Researcher: The target is a TonB C-terminal domain-containing protein: MRPHPLRRSHLLWTSSLLACAVLLGCSPSPRAPAPPPASLPAPTAPEARPVDPGVPVPVDARARSWDDYRLRAARRIVAANAGGIYLDTPPDVLLAIPVLAIDLNADGSVRRIEVLRYPGQARETTQVAIEAVRRAAPFGSVAHLPRPWRITETFLFRDDRRFKPRTLD
The starting minibinder is: MLVLSASLFEAFARQQGDDPENQPRTGVPFVARRLSDGSYEVEFQFSPNMSEEFRSLAEWVKERLERAAERERQ

Structure prediction before any mutation:
């Protein structure tokens, strides 16, 4: 005798017009510490300023290619993680080499992090790399770059558990 | 083909891991044979299906290991 799988769970969840729950009137909290409802626009940054001499930064500062974006992202990771990185040449035999794929939203925030390679030892280095990426996010807009919006980074961990992104090596 | 001391091979193998749940494409593919003097003969297994980025990493690892082996001989 075949058991009858019951697939009715989806049919009943839409039958309740939760008038009491849906129509609670989404008024603000009675005690809002927020400023007046007309939020003042943030002070306009002086976006029209010329670039500083010796640092040619484009006004929109958008990456021109995926190669350029990966380089900028690696620099952001280093900048956001100063206590956990090294800048010297990597040693010949590393402690661990986790590899992450970072899926991005159009604005350069992290949509998802996938581990492409787990190290064979010091597996906590994978989590260190993940947290380093989240600390550095957002990475800048990718809306102008071809899909998929995804970068890969390899983390070169030393025995002292400091890392260097392979992109910068 | 590369010949590694036992200690260097073991350090490399620890770095690579032998977890069967890691996909083959996530480790640097190699075969190894233990020699009669206790050293290891290692051959890296690059395939045409390997992504360019992973091949680049695997070649980088191989080059580093070659340099470490050369230093041990000196």
């Amino acid at each position: 005798m075949r058991p009858h799988p019951l697939r009715r769970s989806h049919l009943l969840w839409t039958s309740s017009l939760l008038a009491c729950a849906v129509l609670l009137g989404c008024s603000p909290s009675p005690r809002a510490p927020a400023p007046p409802p007309a939020s003042l626009p943030a002070p306009t940054a002086p976006e029209a300023r010329p670039v500083d001499p010796g640092v040619p930064v484009p006004v929109d500062a958008r990456a021109r290619s995926w190669d350029d974006y990966r380089l900028r992202a690696a620099r952001r990771i280093v900048a956001a993680n100063a206590g956990g990185i090294y800048l010297d040449t990597p040693p010949d035999v590393l402690l661990a080499i986790p590899v992450l794929a970072i899926d991005l939203n159009a604005d350069g925030s992290v949509r998802r992090i996938e581990v492409l390679r787990y190290p064979g030892q010091a597996r906590e280095t994978t989590q260190v790399a993940i947290e380093a990426v989240r600390r550095a996010a957002p990475f800048g807009s990718v809306a102008h770059l071809p899909r998929p919006w995804r970068i890969t980074e390899t983390f070169l961990f030393r025995d002292d558990r400091r890392f260097k992104p392979r992109t910068l090596d | 083909m590369l010949v590694l001391s036992a200690s260097l091979f073991e350090a490399f193998a620890r770095q690579q891991g032998d977890d069967p749940e890691n996909q083959p494409r996530t480790g640097v593919p190699f075969v190894a044979r233990r020699l009669s003097d206790g050293s290891y003969e290692v051959e890296f297994q690059f395939s045409p299906n390997m992504s360019e980025e992973f091949r680049s990493l695997a070649e980088w690892v191989k080059e580093r290991l070659e340099r470490a082996a050369e230093r041990e001989r000196q």
How does it sit?

Modeller: All structures and binding outcomes here are computed, not measured. The binder has 74 residues, so higher numbers always belong to the target. On its third helix, Leu57 and Trp60 cover a largely hydrophobic surface including Pro90, Leu94, Ile97 and Leu156, while Arg64, Arg67 and Arg71 form salt bridges with Asp92. Gln15 hydrogen-bonds to the target backbone, and Gln16 and Thr26 to Arg117.

Researcher: Binder Leu8 grazes Val93, and Arg71 pairs with Asp92. Do L8H and R71E raise, lower or preserve binding?

Modeller: They lower predicted binding sharply. No reliable pose emerges. Glu71 probably repels Asp92, though His8 may also contribute.

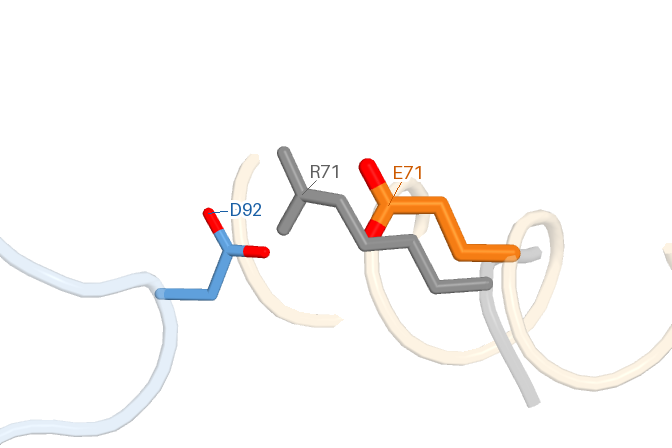
R71E overlaid on the earlier pose near Asp92, with the old side chain gray, the new orange and target residues blue. Each close-up shows one of several predicted models, with close polar atoms joined by dashes; the text counts only contacts that most of the models share.

Researcher: Gln15 bonds to the Leu94 and Gly120 backbones, and Glu53 brushes Thr152. Q15R with E53D: tighter, looser or the same?

Modeller: Looser, as modelled. Arg15 reaches Gln121 and Asp159, and Asp53 bonds to Thr152. These gains may not repay the lost backbone bonds.

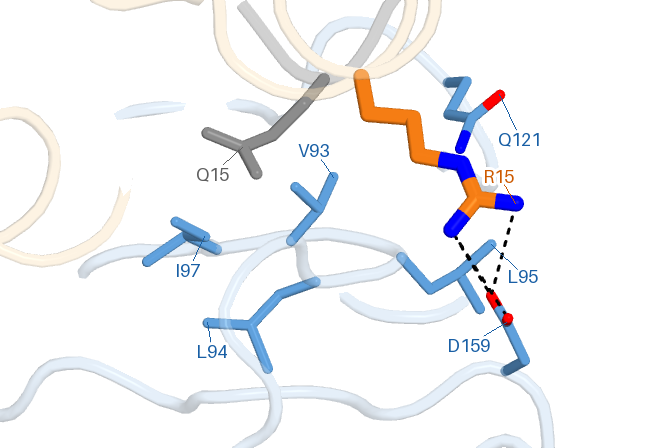
Q15R with target Leu94, Ile97, Gln121 and Asp159.

Researcher: Gln15 also rests against Ile97, and Asp19 skims Arg123. What would you expect from Q15Y with D19F?

Modeller: Expect much weaker binding. The binder sits differently, with Tyr15 meeting Ile97 and Arg117 and Phe19 unengaged. The ring may fit poorly where glutamine bonded to backbone.

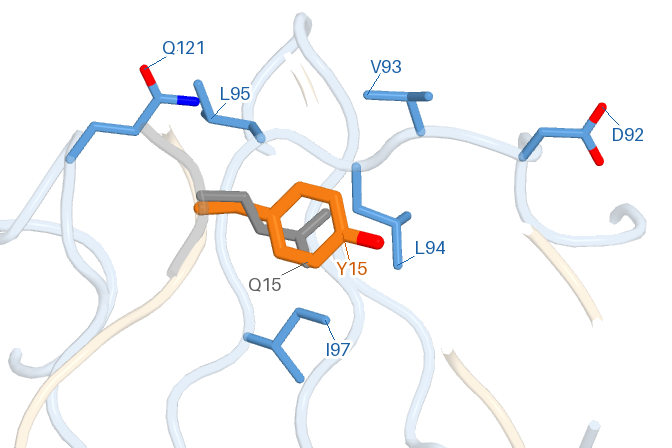
Q15Y with target Leu94, Ile97 and Gln121.

Researcher: Leu65 grazes Val93, and Ala68 lies against Asp92. What do L65R and A68G do to binding?

Modeller: They lower it greatly in the prediction, leaving no dependable pose. A new charge and a flexible glycine could each unsettle the third helix.

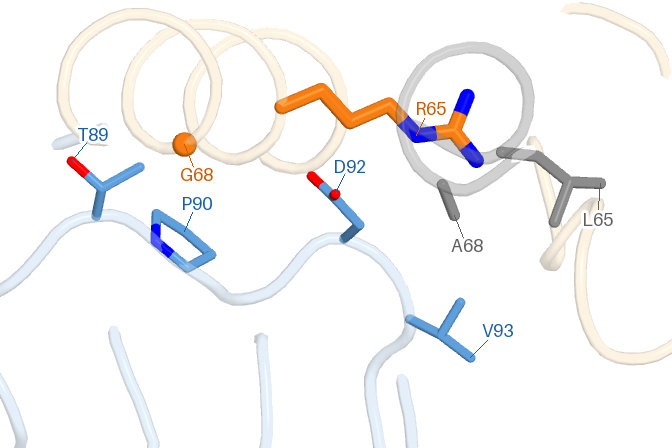
A68G and L65R overlaid on the earlier pose near target Asp92 and Val93.

Researcher: Thr26 holds Arg117, while Arg64 engages Pro90 and Asp92. Your verdict on T26Y with R64L?

Modeller: Predicted looser. Tyr26 meets Leu116 and Arg117, but Leu64 only skims Pro91 and Leu94. Losing arginine's hydrogen bond and salt bridge is a plausible cost.

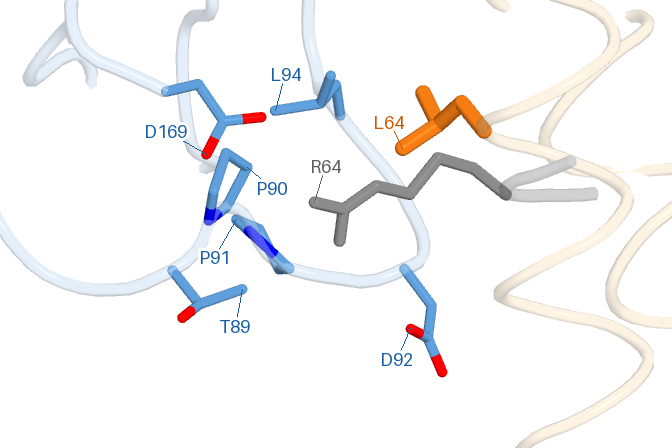
R64L with target Pro90, Pro91, Asp92 and Leu94.

Researcher: Asp18 has no lasting contact, and Leu57 touches Ile97, Thr154 and Arg166. What should D18N with L57F bring?

Modeller: Expect stronger binding, probably. In a shifted pose, Phe57 lies against Ile97, Val99 and Arg117, while Asn18 stays free. The ring may suit this hydrophobic patch, though its effect isn't isolated. Both changes enter the baseline, the best design so far.

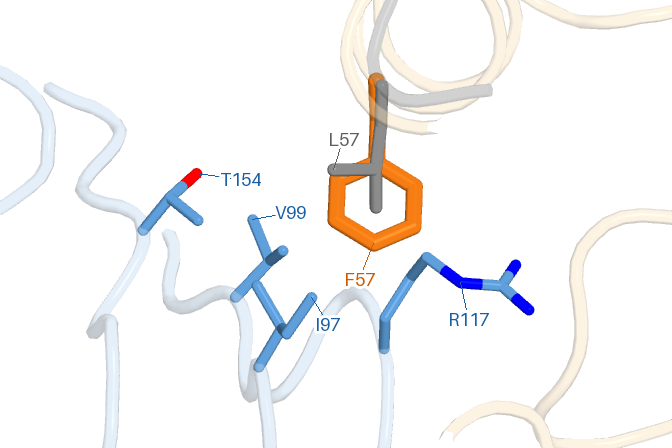
L57F, old binder overlaid on the new pose, with target Ile97, Val99 and Arg117.

Researcher: Gln15 retains its backbone bonds, and Pro24 has no steady partner. Do Q15E and P24E raise, lower or preserve binding?

Modeller: They raise it, by prediction. Glu15 forms a salt bridge with Arg117, bonds to the Ile97 backbone and keeps the Gly120 bond. Glu24 stays free, so charge pairing at 15 seems the likelier reason. Both join the baseline.

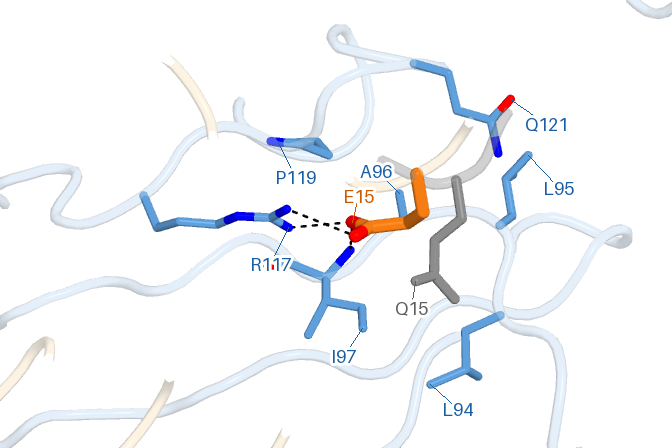
Q15E with target Ala96, Ile97 and Arg117.

Researcher: Glu53 now meets Leu116 and Arg150, and Ala68 touches Asp92. E53D with A68G: tighter, looser or the same?

Modeller: Looser, as computed. Asp53 keeps both partners, while Gly68 scarcely reaches Asp92. Glycine may cost packing and helix stability.

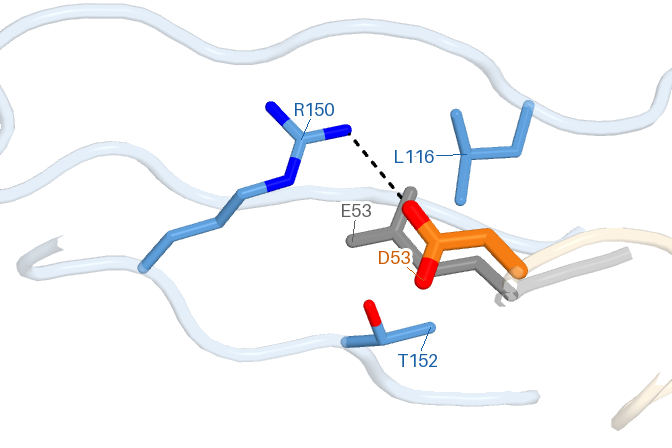
E53D with target Leu116, Arg150 and Thr152.

Researcher: Arg14 brushes Gly120 and Gln121, and Ala32 has no steady contact. What would you expect from R14P with A32K?

Modeller: Expect far weaker binding. Neither new residue engages the target, and Glu15's bonding to Gly120 rearranges. Proline probably distorts the first helix beside it.

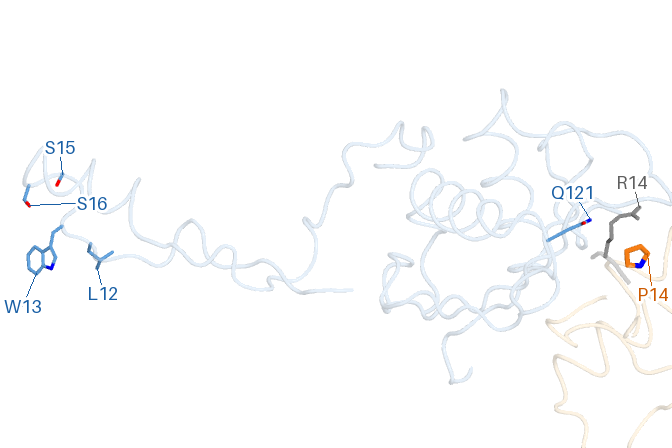
R14P with target Leu12, Trp13, Ser15, Ser16 and Gln121.

Researcher: Glu15 pairs with Arg117, and Phe57 covers Ile97, Val99, Arg117 and Thr154. How do the reversions E15Q and F57L affect binding?

Modeller: They lower predicted binding greatly. Gln15 returns to the Leu94 backbone without a salt bridge, and Leu57 makes only glancing contacts. Either loss could matter.

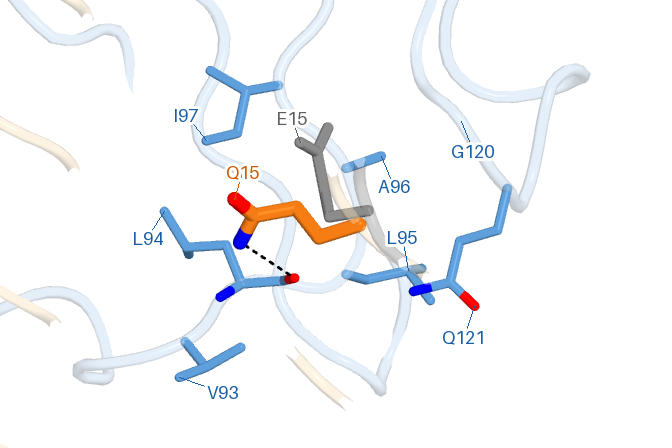
E15Q with target Leu94, Ala96, Ile97 and Gly120.

Researcher: What is the verdict on R14L with F57L, replacing that same ring and the arginine skimming Gly120 and Gln121?

Modeller: About the same in the prediction, so the baseline stays. Leu14 skims the same residues, Leu57 meets Ile97, Thr154 and Arg166, and binder Phe54 picks up Val99 and Leu116, perhaps compensating. This implicates E15Q in the previous loss.

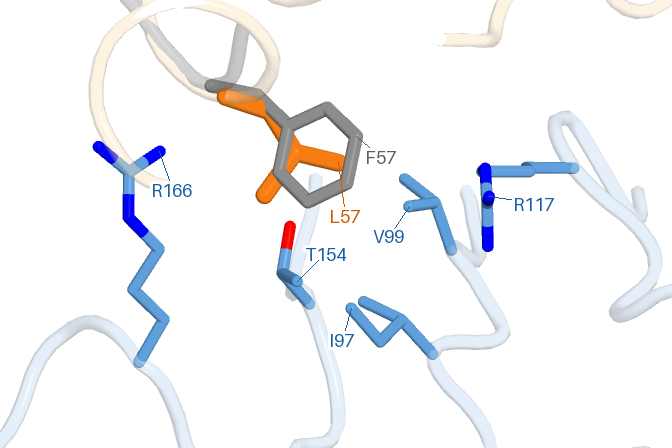
F57L, old binder overlaid on the new pose, with target Ile97, Val99 and Arg166.

Researcher: Ala11 rests on Val93, and Gln16 grazes Arg117 and Gly120. What should A11I with Q16S bring?

Modeller: Expect much weaker binding. Ile11 keeps Val93 and Ser16's backbone bonds to Arg117, but Glu15 loses its salt bridge and Ile97 bond. The shifted pose probably disrupts that anchor.

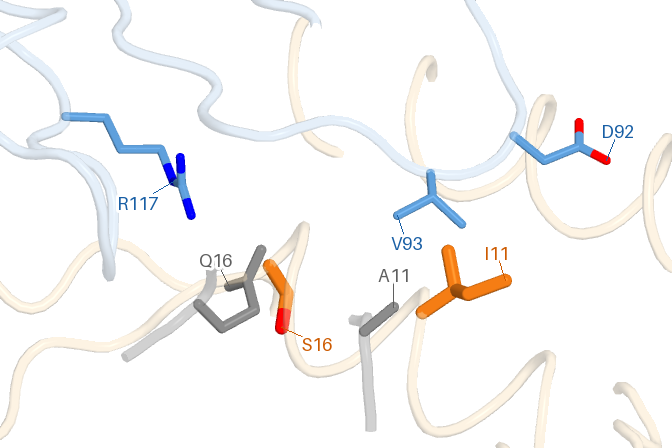
A11I and Q16S with target Asp92, Val93 and Arg117.

Researcher: Ser56 lightly touches Arg166, and Arg71 pairs with Asp92. Do S56A and R71L raise, lower or preserve binding?

Modeller: They lower it, as modelled. Ala56 loses contact, Leu71 hardly reaches Asp92, and Glu15 slides toward Leu94. The missing charge pair may be responsible.

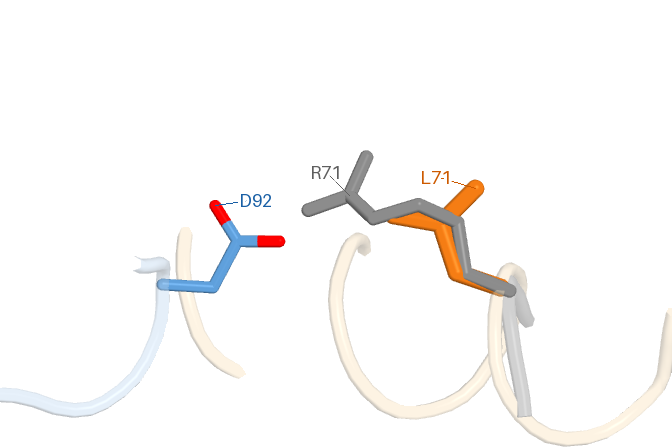
R71L, old binder overlaid on the new pose, with target Asp92.

Researcher: Asn18 is free, and Phe57 covers the Ile97 patch. N18L with F57L: tighter, looser or the same?

Modeller: Predicted about the same, leaving the baseline unchanged. Leu18 stays free, Leu57 meets Ile97, Thr154 and Arg166, and Phe54 gains Val99. Apparently either hydrophobic side chain can serve at 57.

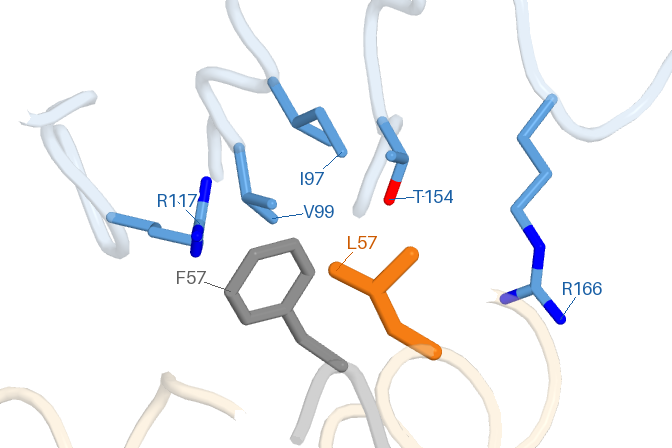
F57L with target Ile97, Val99, Thr154 and Arg166.

Researcher: Glu15 holds Ile97, Arg117 and Gly120, while Glu21 has no steady partner. What would you expect from E15A with E21D?

Modeller: Expect far weaker binding. Ala15 makes only a backbone bond to Ile97, and Asp21 stays free. Removing the carboxylate that pairs with Arg117 is the likely cause.

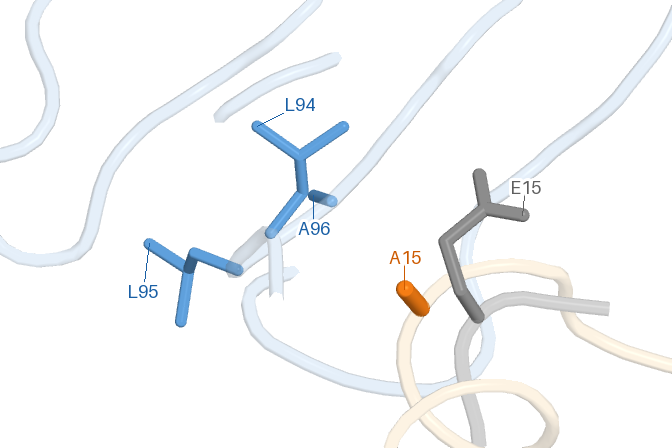
E15A, old binder overlaid on the new pose, with target Leu94, Leu95 and Ala96.

Researcher: Gly17 brushes Gly120, and Phe30 has no lasting target contact. What do G17Q and F30W do to binding?

Modeller: They lower it in the prediction. Gln17 settles against Gly120, Trp30 stays off the target, and Arg64 loses its packing against Asp92. The contacts offer no clear explanation.

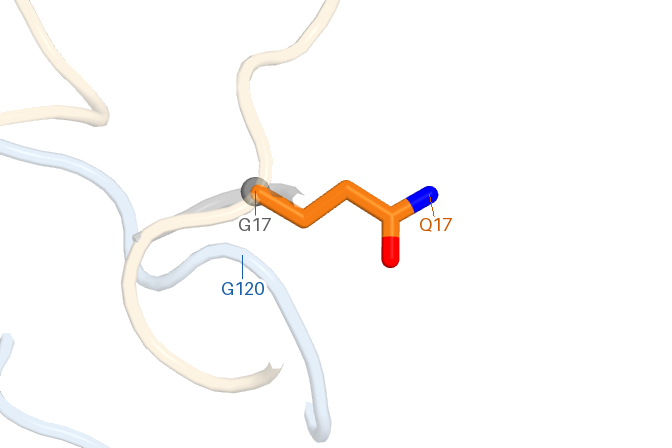
G17Q, old binder overlaid on the new pose, with target Gly120.

Researcher: Gln23 has no steady partner, and Phe57 covers the Ile97 patch. Your verdict on Q23R with F57L?

Modeller: Tighter, as computed, and both enter the baseline. Leu57 meets Ile97, Thr154 and Arg166, and Phe54 gains Val99 and Leu116. Similar repacking brought no gain earlier, which points to Arg23, but it has no stable target contact to explain this.

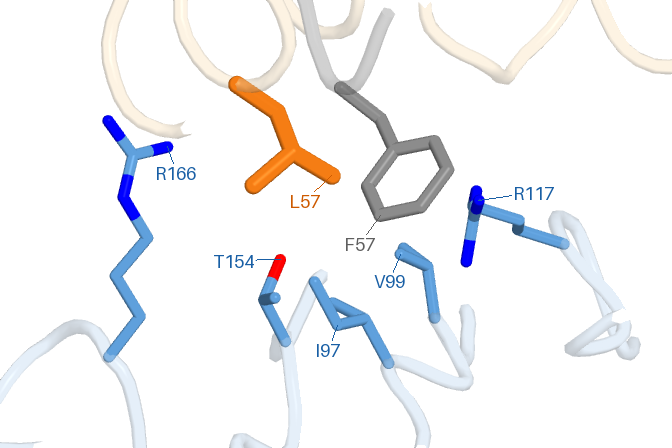
F57L with target Ile97, Val99, Arg117, Thr154 and Arg166.

Researcher: Ser56 now hydrogen-bonds to Arg166, and Ala68 touches Asp92. What should S56Y with A68R bring?

Modeller: Expect weaker binding, likely. Tyr56 leans on Arg166 without those bonds, Leu57 loses Arg166, and Arg68 meets Asp92 without a salt bridge. Added bulk seems a poor trade for serine's bonding.

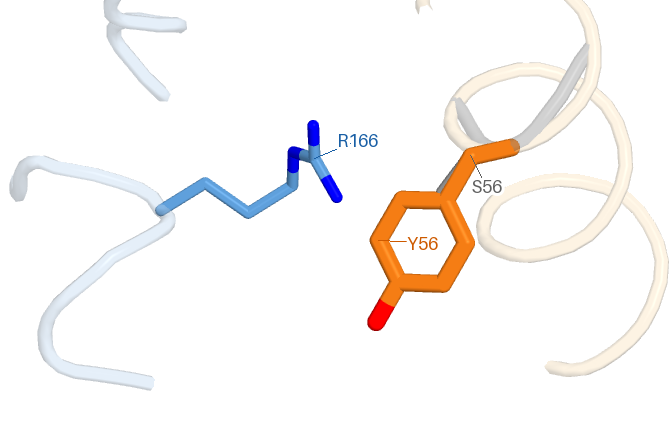
S56Y, old binder overlaid on the new pose, with target Arg166.

Researcher: Which design is best overall?

Modeller: The one carrying Q15E, D18N, Q23R and P24E, with Leu57 restored. It has a confidently modelled interface and is predicted to bind far better than the start: MLVLSASLFEAFAREQGNDPENRERTGVPFVARRLSDGSYEVEFQFSPNMSEEFRSLAEWVKERLERAAERERQ

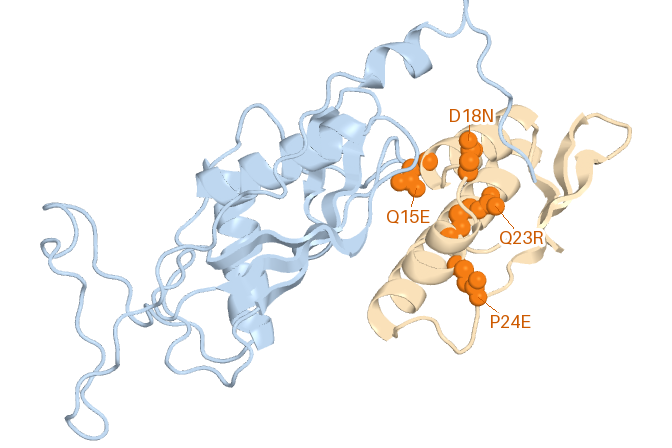
The final complex, target pale blue and binder pale orange, with side chains that differ from the start as orange spheres.

Researcher: What does this target want from a binder?

Modeller: The predictions favor glutamate at binder position 15, pairing with target Arg117 and bonding to the Ile97 backbone. They favor hydrophobic packing from Phe54, leucine or phenylalanine at 57, and Trp60, across target Val99, Ile97 and Leu94. Around these, small polar Ser56 bonds to Arg166, Thr26 holds Arg117, and Arg64, Ala68 and Arg71 meet the loop bearing acidic Asp92.

Because the changes come in pairs, individual blame is uncertain. Still, the predictions argue against replacing Glu15 or the arginines at 64 and 71, putting proline at 14 or glycine at 68 within the helices, and adding bulk at 11 or 56.